# Side-chain changes in a minibinder for a bacterial response regulator

Our target is a DNA-binding response regulator from Bacteroidota, and the sequence we use may cover only part of the protein.

Target sequence: MNKINVVLVDDHKLFRDGLKSLLHNTEDITVVGEFGNANDLIEQMDQLAAQIIITDISMPGMNGIELTQYLAKKHPCIKTIILSMHNNKEFILSAMDAGAKAYLPKDIAGEELNKAIQEVNKGNEYFNQGISNIVMRSLMRGNKDDKNHGELTKRETEVLRLVADGFMNKEVADQLSISVRTIDCHKNNIMSKLGLNTTAELVKYAIKNHIIEVN

The site is largely helical. It runs from the target's loop residue His12 along a helix carrying Leu14, Phe15, Asp17, Gly18, Ser21, His24 and Asn25, with Met85 and the stretch from Lys106 to Glu111 alongside.

We start from this 93-residue minibinder: SRSDAEADQLFFDLRFFLKNLVAKSKRLRGRYRRLLEELEERYEEARRRGRADDFLEEMVDRLEREFGDDLDEYEQEFVDQFREELEERRRRQ

This is the structural model for those sequences.
Amino acid sequence: MNKINVVLVDDHKLFRDGLKSLLHNTEDITVVGEFGNANDLIEQMDQLAAQIIITDISMPGMNGIELTQYLAKKHPCIKTIILSMHNNKEFILSAMDAGAKAYLPKDIAGEELNKAIQEVNKGNEYFNQGISNIVMRSLMRGNKDDKNHGELTKRETEVLRLVADGFMNKEVADQLSISVRTIDCHKNNIMSKLGLNTTAELVKYAIKNHIIEVN
Amino acid sequence: SRSDAEADQLFFDLRFFLKNLVAKSKRLRGRYRRLLEELEERYEEARRRGRADDFLEEMVDRLEREFGDDLDEYEQEFVDQFREELEERRRRQ
């Protein structure tokens, strides 16, 4: 029985009851907790085997975006889905900056919610087409400056460029005047930050993102 | 008003619940959809006449009368909680 453990956070009990009813009819999902506010969830996090938190934005005290930021820092293996009545660009971008894996309307159809839960559990992001266009436009502005968590350091960017250009670890170490062991640490940190597992994936990433040019 | 906003929230909760019943049940989909459509079509007028609570109670009564044997325990719990919220609103008048 490989069910996905989901927790609901919304200050509106009747809506939570509706979500529980909806998710109960889904064979792959178990609601293992529900809370009317973020603080009650946080107090019980260690007692839950939660994999996904579904949260509203508009809650008294800690709101859903703040909760998402907290979870990304303190419980990085837990994934967050935001349900909201708002489709406002600023809320969507703030939720994504906080680490949310999905941003969905509160009147979402049950089949789409189940699909979103499945994709987020696999490690994917889930956004509808309108939200995807907003995200794409934000990325295409080009400059991912000071606000992005998990961005590469200056040193990591230098290492990524040289590795992607095909320099061996010794050559990278020589060029940067650091040890080969330090290069290995930088490569592992880069892979972790970018969600990559192999040097080939690093090279593909560098080409796709115009960090290097292929001649 | 605040009282109107609370009734509107109950309307949205019932609408969400009915939408989920429509999506879940191939056998009853058409009958659930008719109830959902009636909820959506009549609520605003009932609200304007100050009869939102009476109308919402009518709708949940019909849901339970027509489909009560088809609701699972979680769906019945929603219906029970919805009635409790309506009763609490009436007591506050």

It meets the target with its first and fourth helices. Every structure and every effect on binding we discuss is computed, not measured. Each step mutates the baseline, the best binder so far, and is compared with it.

## Step 1: p.Glu75Asp

With p.Glu75Asp, computed binding goes up sharply. The glutamate, on the binder's fourth helix, only grazes target Ser21 and Asn25. Aspartate, one carbon shorter, hydrogen-bonds to that serine, so its reach probably suits the gap better. The binder's Phe12, Phe16 and Phe17 also gain contacts with target Asp107, Ala109 and Ser21, respectively. This becomes our baseline.

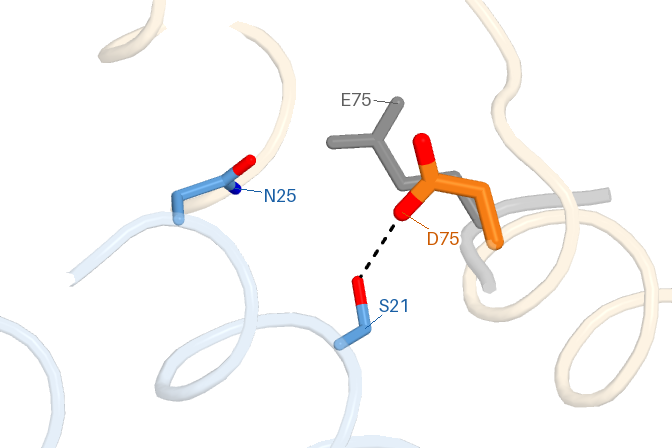
Here is p.Glu75Asp beside target Ser21 and Asn25, with the old side chain gray, the new one orange and target residues blue. These views use one predicted model apiece and draw its polar contacts as dashes; some don't hold up in repeat predictions, and the text doesn't count them.

## Step 2: p.Tyr74Phe

The mutation p.Tyr74Phe is predicted to weaken binding. Without its hydroxyl, this fourth-helix ring still lies against target Ser21 and His24, and adds Lys20. Yet the binder's Phe12 loses target Phe15, Lys106 and Asp107. The hydroxyl may help seat the binder, though the local contacts do not show how. We keep tyrosine.

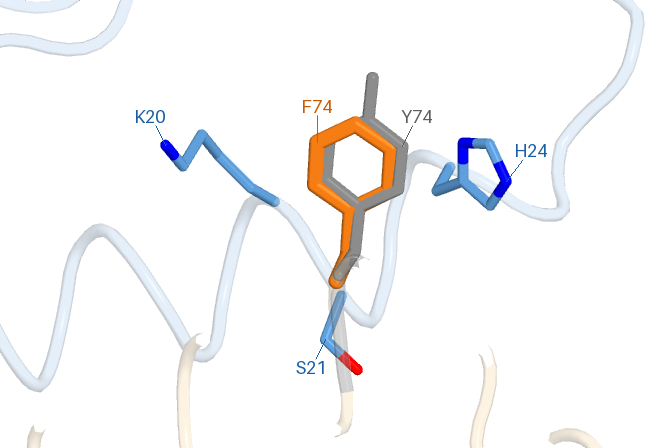
We see p.Tyr74Phe with target Lys20, Ser21 and His24.

## Step 3: p.Asp72Tyr

Computed binding goes down steeply with p.Asp72Tyr. This binder loop position goes from brushing target His24 and Asn25 to resting on Asn25. The binder's Lys24 gains hydrogen bonds to target Ser21, but its Phe12 loses target Phe15, Met85 and Lys106. Perhaps a bulky ring at this edge shifts the whole binder. The aspartate stays.

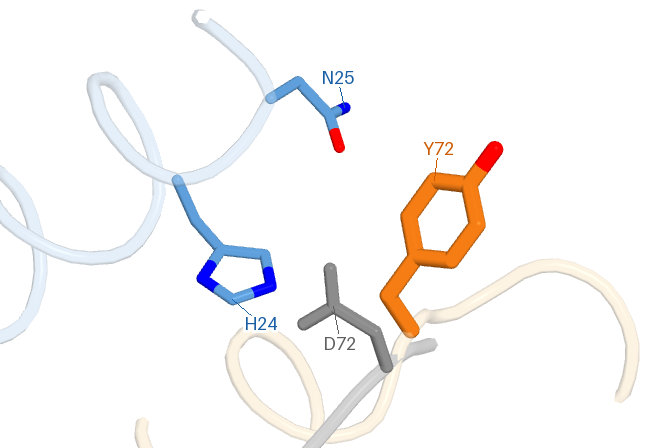
The view shows p.Asp72Tyr near target His24 and Asn25.

## Step 4: p.Tyr74Gln

Next, p.Tyr74Gln is predicted to diminish binding. Glutamine touches target Ser21 and His24 just as tyrosine does, so the contacts leave the loss unexplained. Since phenylalanine also falls short, we might infer that this position benefits from a ring and a polar tip together. The baseline stands.

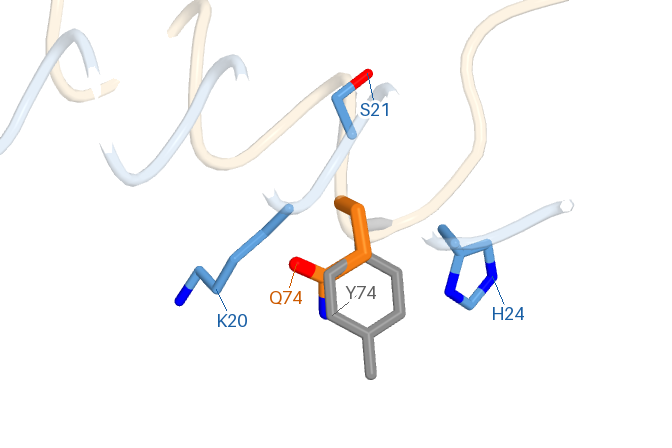
Target Lys20, Ser21 and His24 accompany p.Tyr74Gln.

## Step 5: p.Lys24Arg and p.Gln81Arg

Together, p.Lys24Arg and p.Gln81Arg are predicted to strengthen binding. On the binder's first helix, Lys24 hardly reaches target Asn25, whereas arginine lies against it and hydrogen-bonds to target Ser21. On the fourth helix, Arg81 keeps glutamine's contacts with target Lys13 and Leu14 and adds a salt bridge to Asp17, although its positive charge sits near that lysine's. The binder's Asp72 also gains a hydrogen bond to target Asn25.

Arginine's long reach and broad, hydrogen-donating tip plausibly suit both places, but we cannot divide the credit. Both mutations enter the baseline.

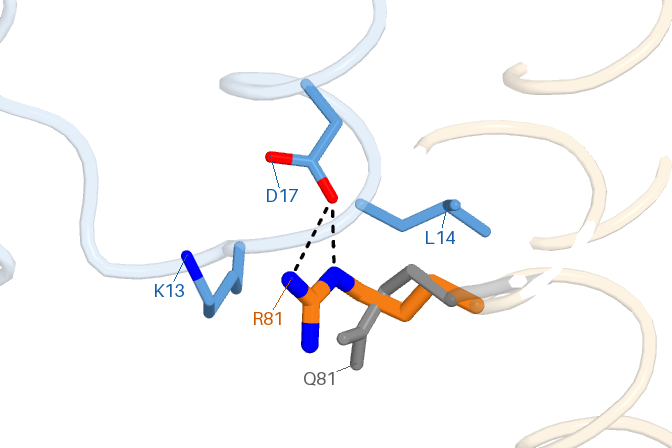
This close-up shows p.Gln81Arg with target Lys13, Leu14 and Asp17.

## Step 6: p.Asp13Tyr and p.Phe82Leu

Combining p.Asp13Tyr and p.Phe82Leu leaves computed binding about the same. On the first helix, tyrosine preserves aspartate's hydrogen bond to target His12 and its contact with Leu14, and extends to Phe15. On the fourth, leucine takes over phenylalanine's contact with target Leu14. Losses elsewhere, including the bond from binder Arg24 to target Ser21, may offset the added contact. We adopt neither mutation.

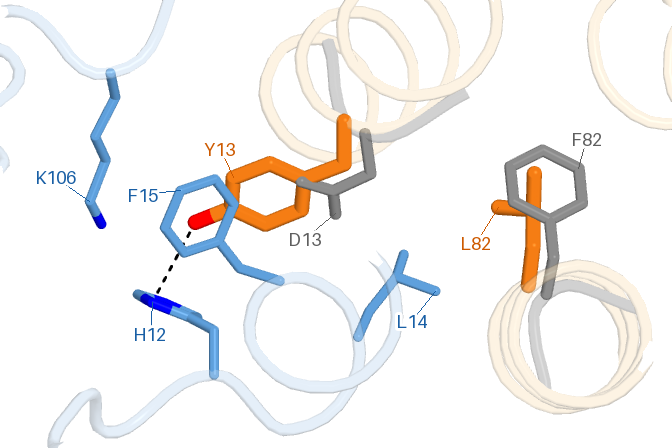
Both p.Asp13Tyr and p.Phe82Leu appear with target His12, Leu14, Phe15 and Lys106.

## Step 7: p.Phe17Leu

With p.Phe17Leu, computed binding goes down. The first-helix phenylalanine rests on target Ser21, which the smaller leucine scarcely reaches. The binder's Arg81 and Glu85 also lose packing against target Asp17 and Leu14, respectively. The ring seems to fill space that leucine cannot, and we retain it.

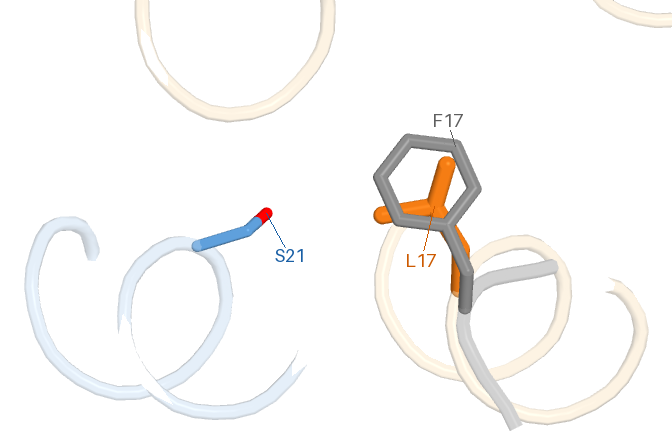
Here p.Phe17Leu is drawn with target Ser21.

## Step 8: p.Arg24Ser

The mutation p.Arg24Ser is predicted to weaken binding greatly. Arginine bonds to target Ser21 and touches Asn25, while serine makes no lasting contact. The binder's Phe16 also loses target Ala109. Serine can form hydrogen bonds too, but is presumably too short to do so from here. Arginine remains.

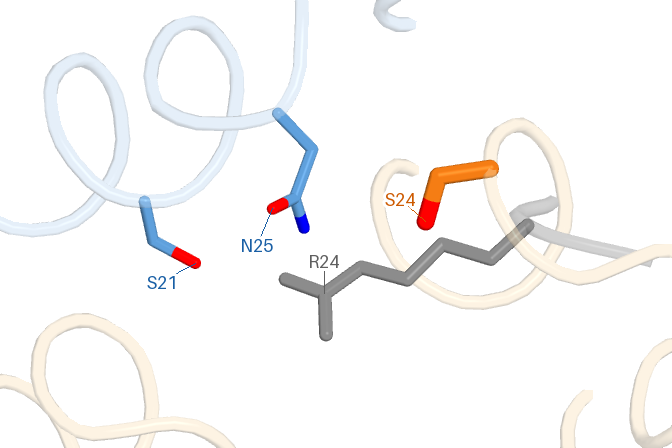
We see p.Arg24Ser opposite target Ser21 and Asn25.

## Step 9: p.Phe82Leu

On its own, p.Phe82Leu leaves computed binding essentially unchanged. Either side chain meets target Leu14, suggesting that this hydrophobic contact does not need a ring. The binder's Asp13 picks up target Phe15, while its Glu85 loses target Leu14. With no clear gain, we keep phenylalanine.

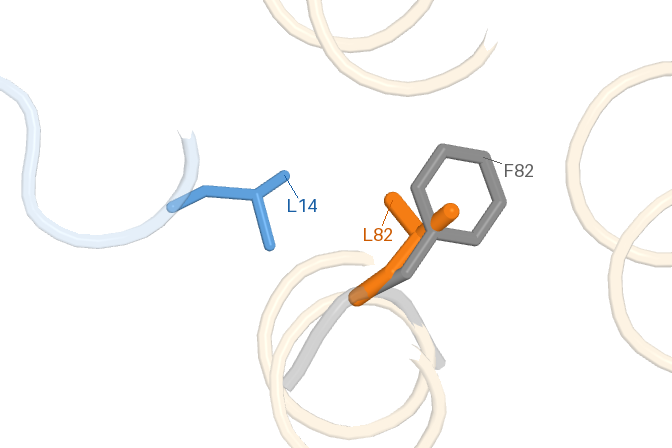
The view pairs p.Phe82Leu with target Leu14.

## Step 10: p.Asp13Tyr and p.Arg81Gln

Computed binding goes down a long way with p.Asp13Tyr and p.Arg81Gln. The binder's Tyr13 again reaches target Phe15, but this time lacks the hydrogen bond to His12. Its Gln81 still touches target Lys13 and Leu14, but gives up the salt bridge to Asp17. A new bridge from binder Glu77 to target Lys13 does not compensate.

Because Tyr13 is tolerated in step 6, suspicion falls on losing the arginine, though neither mutation is tested alone. Both are dropped.

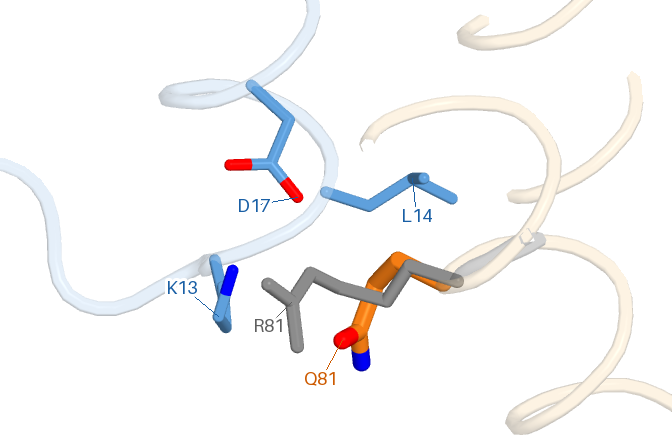
Target Lys13, Leu14 and Asp17 are shown around p.Arg81Gln.

## Step 11: p.Asp75Leu

The mutation p.Asp75Leu is predicted to diminish binding severely. Leucine resembles aspartate in shape but cannot make its hydrogen bond to target Ser21. No reliable placement of the binder emerges, so we cannot describe new contacts, and blaming the missing bond is an inference. We keep aspartate.

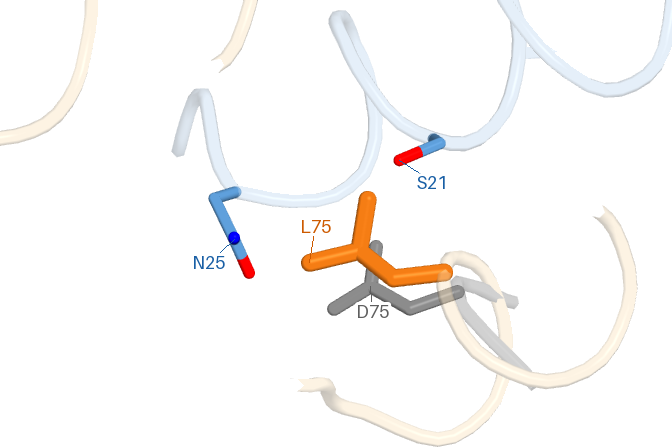
Here is p.Asp75Leu with target Ser21 and Asn25.

## Step 12: p.Phe78Leu

With p.Phe78Leu, computed binding goes down sharply. This fourth-helix ring covers target Leu14, Asp17 and Gly18, while leucine reaches only Asp17. Glycine has no side chain, so it leaves a hollow on the target helix that a flat ring probably fills well. The binder's Phe16, Phe17 and Arg24 lose contacts too. The baseline holds.

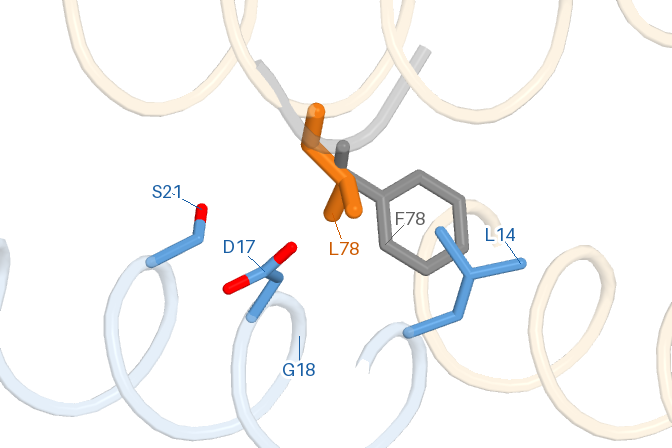
We see p.Phe78Leu against target Leu14, Asp17, Gly18 and Ser21.

## Step 13: p.Gln9Pro and p.Phe78Leu

Pairing p.Gln9Pro with p.Phe78Leu is predicted to weaken binding substantially. Proline keeps glutamine's contact with target His12, though it could strain the binder's first helix. Leucine now touches target Leu14 and Asp17, but still misses Gly18. Since the leucine alone causes a large predicted loss, we learn little about the proline. Neither is kept.

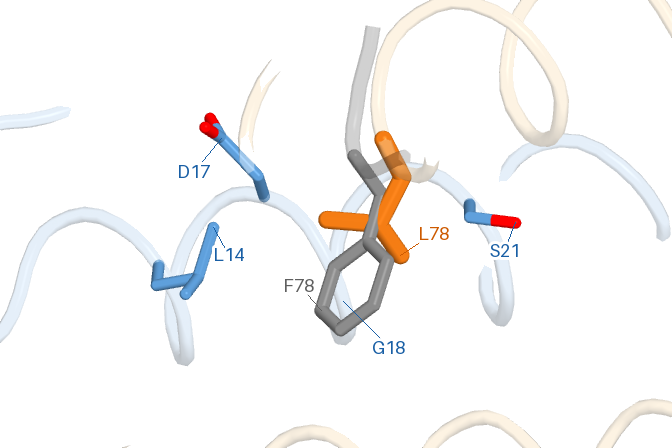
This close-up shows p.Phe78Leu beside target Leu14, Asp17, Gly18 and Ser21.

## Step 14: p.Phe16Arg

Computed binding goes down heavily with p.Phe16Arg. The first-helix phenylalanine nestles among target Phe15, Gly18, Leu19 and Ala109. Arginine trades all of that for a hydrogen bond to the backbone of target Lys106, and the binder's Lys19 loses its bond to the backbone of target Asp107. A charged group seems poorly suited to this nonpolar pocket. Phenylalanine stays.

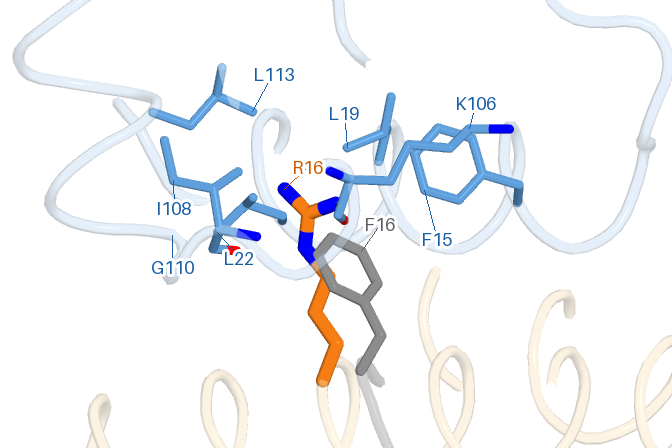
The view shows p.Phe16Arg among target Phe15, Leu19, Leu22, Lys106, Ile108, Gly110 and Leu113.

## Step 15: p.Phe82His

Next, p.Phe82His is predicted to diminish binding greatly. Phenylalanine lies on target Leu14, but with histidine the complex has no trustworthy arrangement to inspect. Given that leucine is tolerated here, the likely trouble is a polar ring facing a hydrophobic partner. We leave the baseline alone.

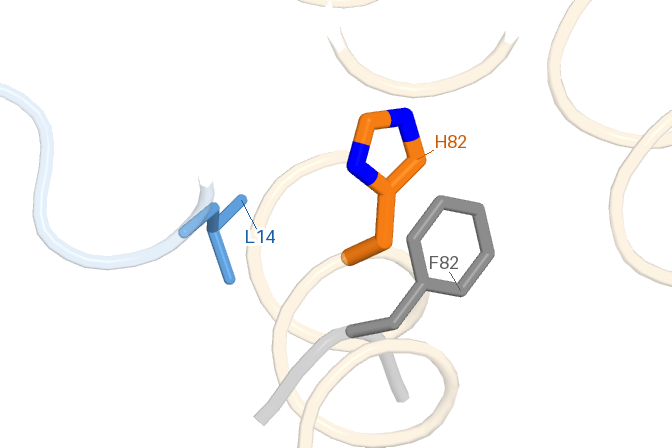
Here p.Phe82His appears with target Leu14.

## Step 16: p.Glu77Asp and p.Phe78Tyr

With p.Glu77Asp and p.Phe78Tyr, computed binding goes down markedly. Shortening the binder's Glu77 removes a close approach to the like-charged target Asp17 and leaves no stable contact. Tyrosine next door keeps target Leu14, Asp17 and Gly18, but binder Phe16 loses Gly18 and binder Arg24 loses target Asn25. The added hydroxyl may crowd the interface, though we cannot assign the loss to either mutation. We discard both.

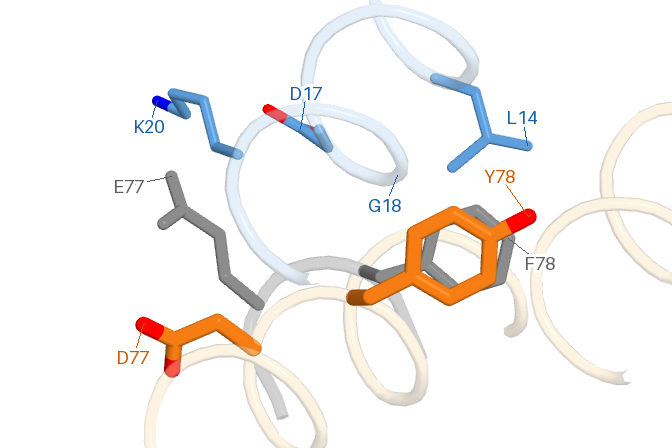
Both p.Glu77Asp and p.Phe78Tyr are drawn with target Leu14, Asp17, Gly18 and Lys20.

## Step 17: p.Phe16Trp and p.Lys19Tyr

Together, p.Phe16Trp and p.Lys19Tyr are predicted to weaken binding considerably. Tryptophan keeps target Phe15, Gly18 and Leu19, loses Ala109, adds Leu22 and Asp107, and hydrogen-bonds to the Ile108 backbone. Tyrosine, a turn along the binder's helix, exchanges lysine's bond to the target Asp107 backbone for contact with Ala109. Meanwhile, binder Phe12 loses target Phe15, Met85 and Lys106. The extra bulk may displace it, but either mutation could be responsible. Neither goes forward.

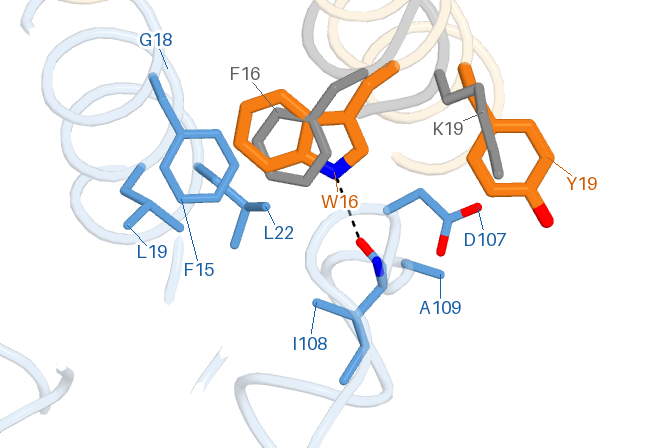
We see p.Phe16Trp and p.Lys19Tyr with target Phe15, Gly18, Leu19, Leu22, Asp107, Ile108 and Ala109.

## Step 18: p.Asp75Gln and p.Phe78Ile

Computed binding goes down steeply with p.Asp75Gln and p.Phe78Ile. Glutamine only skims target Ser21, where aspartate forms a hydrogen bond. Isoleucine keeps target Asp17 but loses Leu14 and Gly18. The binder's Asp13 and Arg24 also lose their hydrogen bonds. Both mutations echo earlier unfavorable side chains at these positions, so both may contribute. The baseline is unchanged.

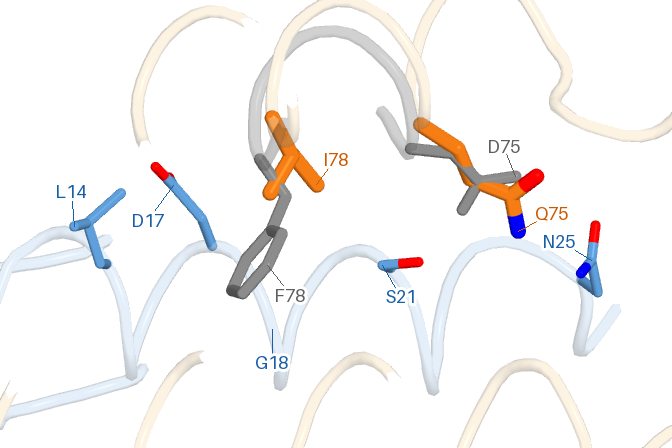
Target Leu14, Asp17, Gly18, Ser21 and Asn25 accompany p.Asp75Gln and p.Phe78Ile.

## The resulting design

Our best design comes from step 5 and carries p.Lys24Arg, p.Glu75Asp and p.Gln81Arg. Its computed binding is far above that of the starting design, and its interface is predicted with confidence.

Final sequence: SRSDAEADQLFFDLRFFLKNLVARSKRLRGRYRRLLEELEERYEEARRRGRADDFLEEMVDRLEREFGDDLDEYDQEFVDRFREELEERRRRQ

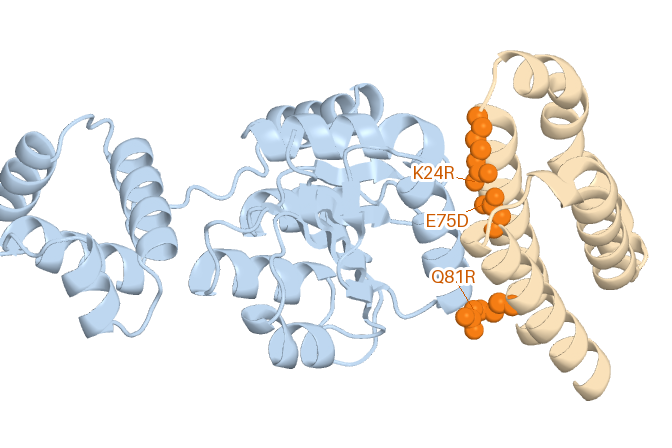
In the whole final complex, the target is pale blue, the binder pale orange, and side chains that differ from the start are orange spheres.

## What this target wants from a binder

The predictions favor a nonpolar center, with the binder's Phe16 and Phe78 lying over target Gly18 and its neighbors. Binder position 82 accepts phenylalanine or leucine against target Leu14. The binder's Phe12 is never mutated, but its contacts around target Phe15 and Lys106 often vanish in poorer designs.

Around target Ser21, they favor a short hydrogen-bond acceptor, the binder's Asp75, and a long donor, its Arg24, along with the rings of its Phe17 and Tyr74. They also favor binder Arg81 opposite target Asp17, although that evidence comes only from paired mutations.

On the binder, the predictions argue against charge at 16, histidine at 82, smaller aliphatic side chains at 17 or 78, a bulky ring at 72, a short side chain at 24, a longer or nonpolar one at 75, and giving up either the ring or the hydroxyl at 74. They favor snug, chemically matched contacts that leave the rest of the interface in place.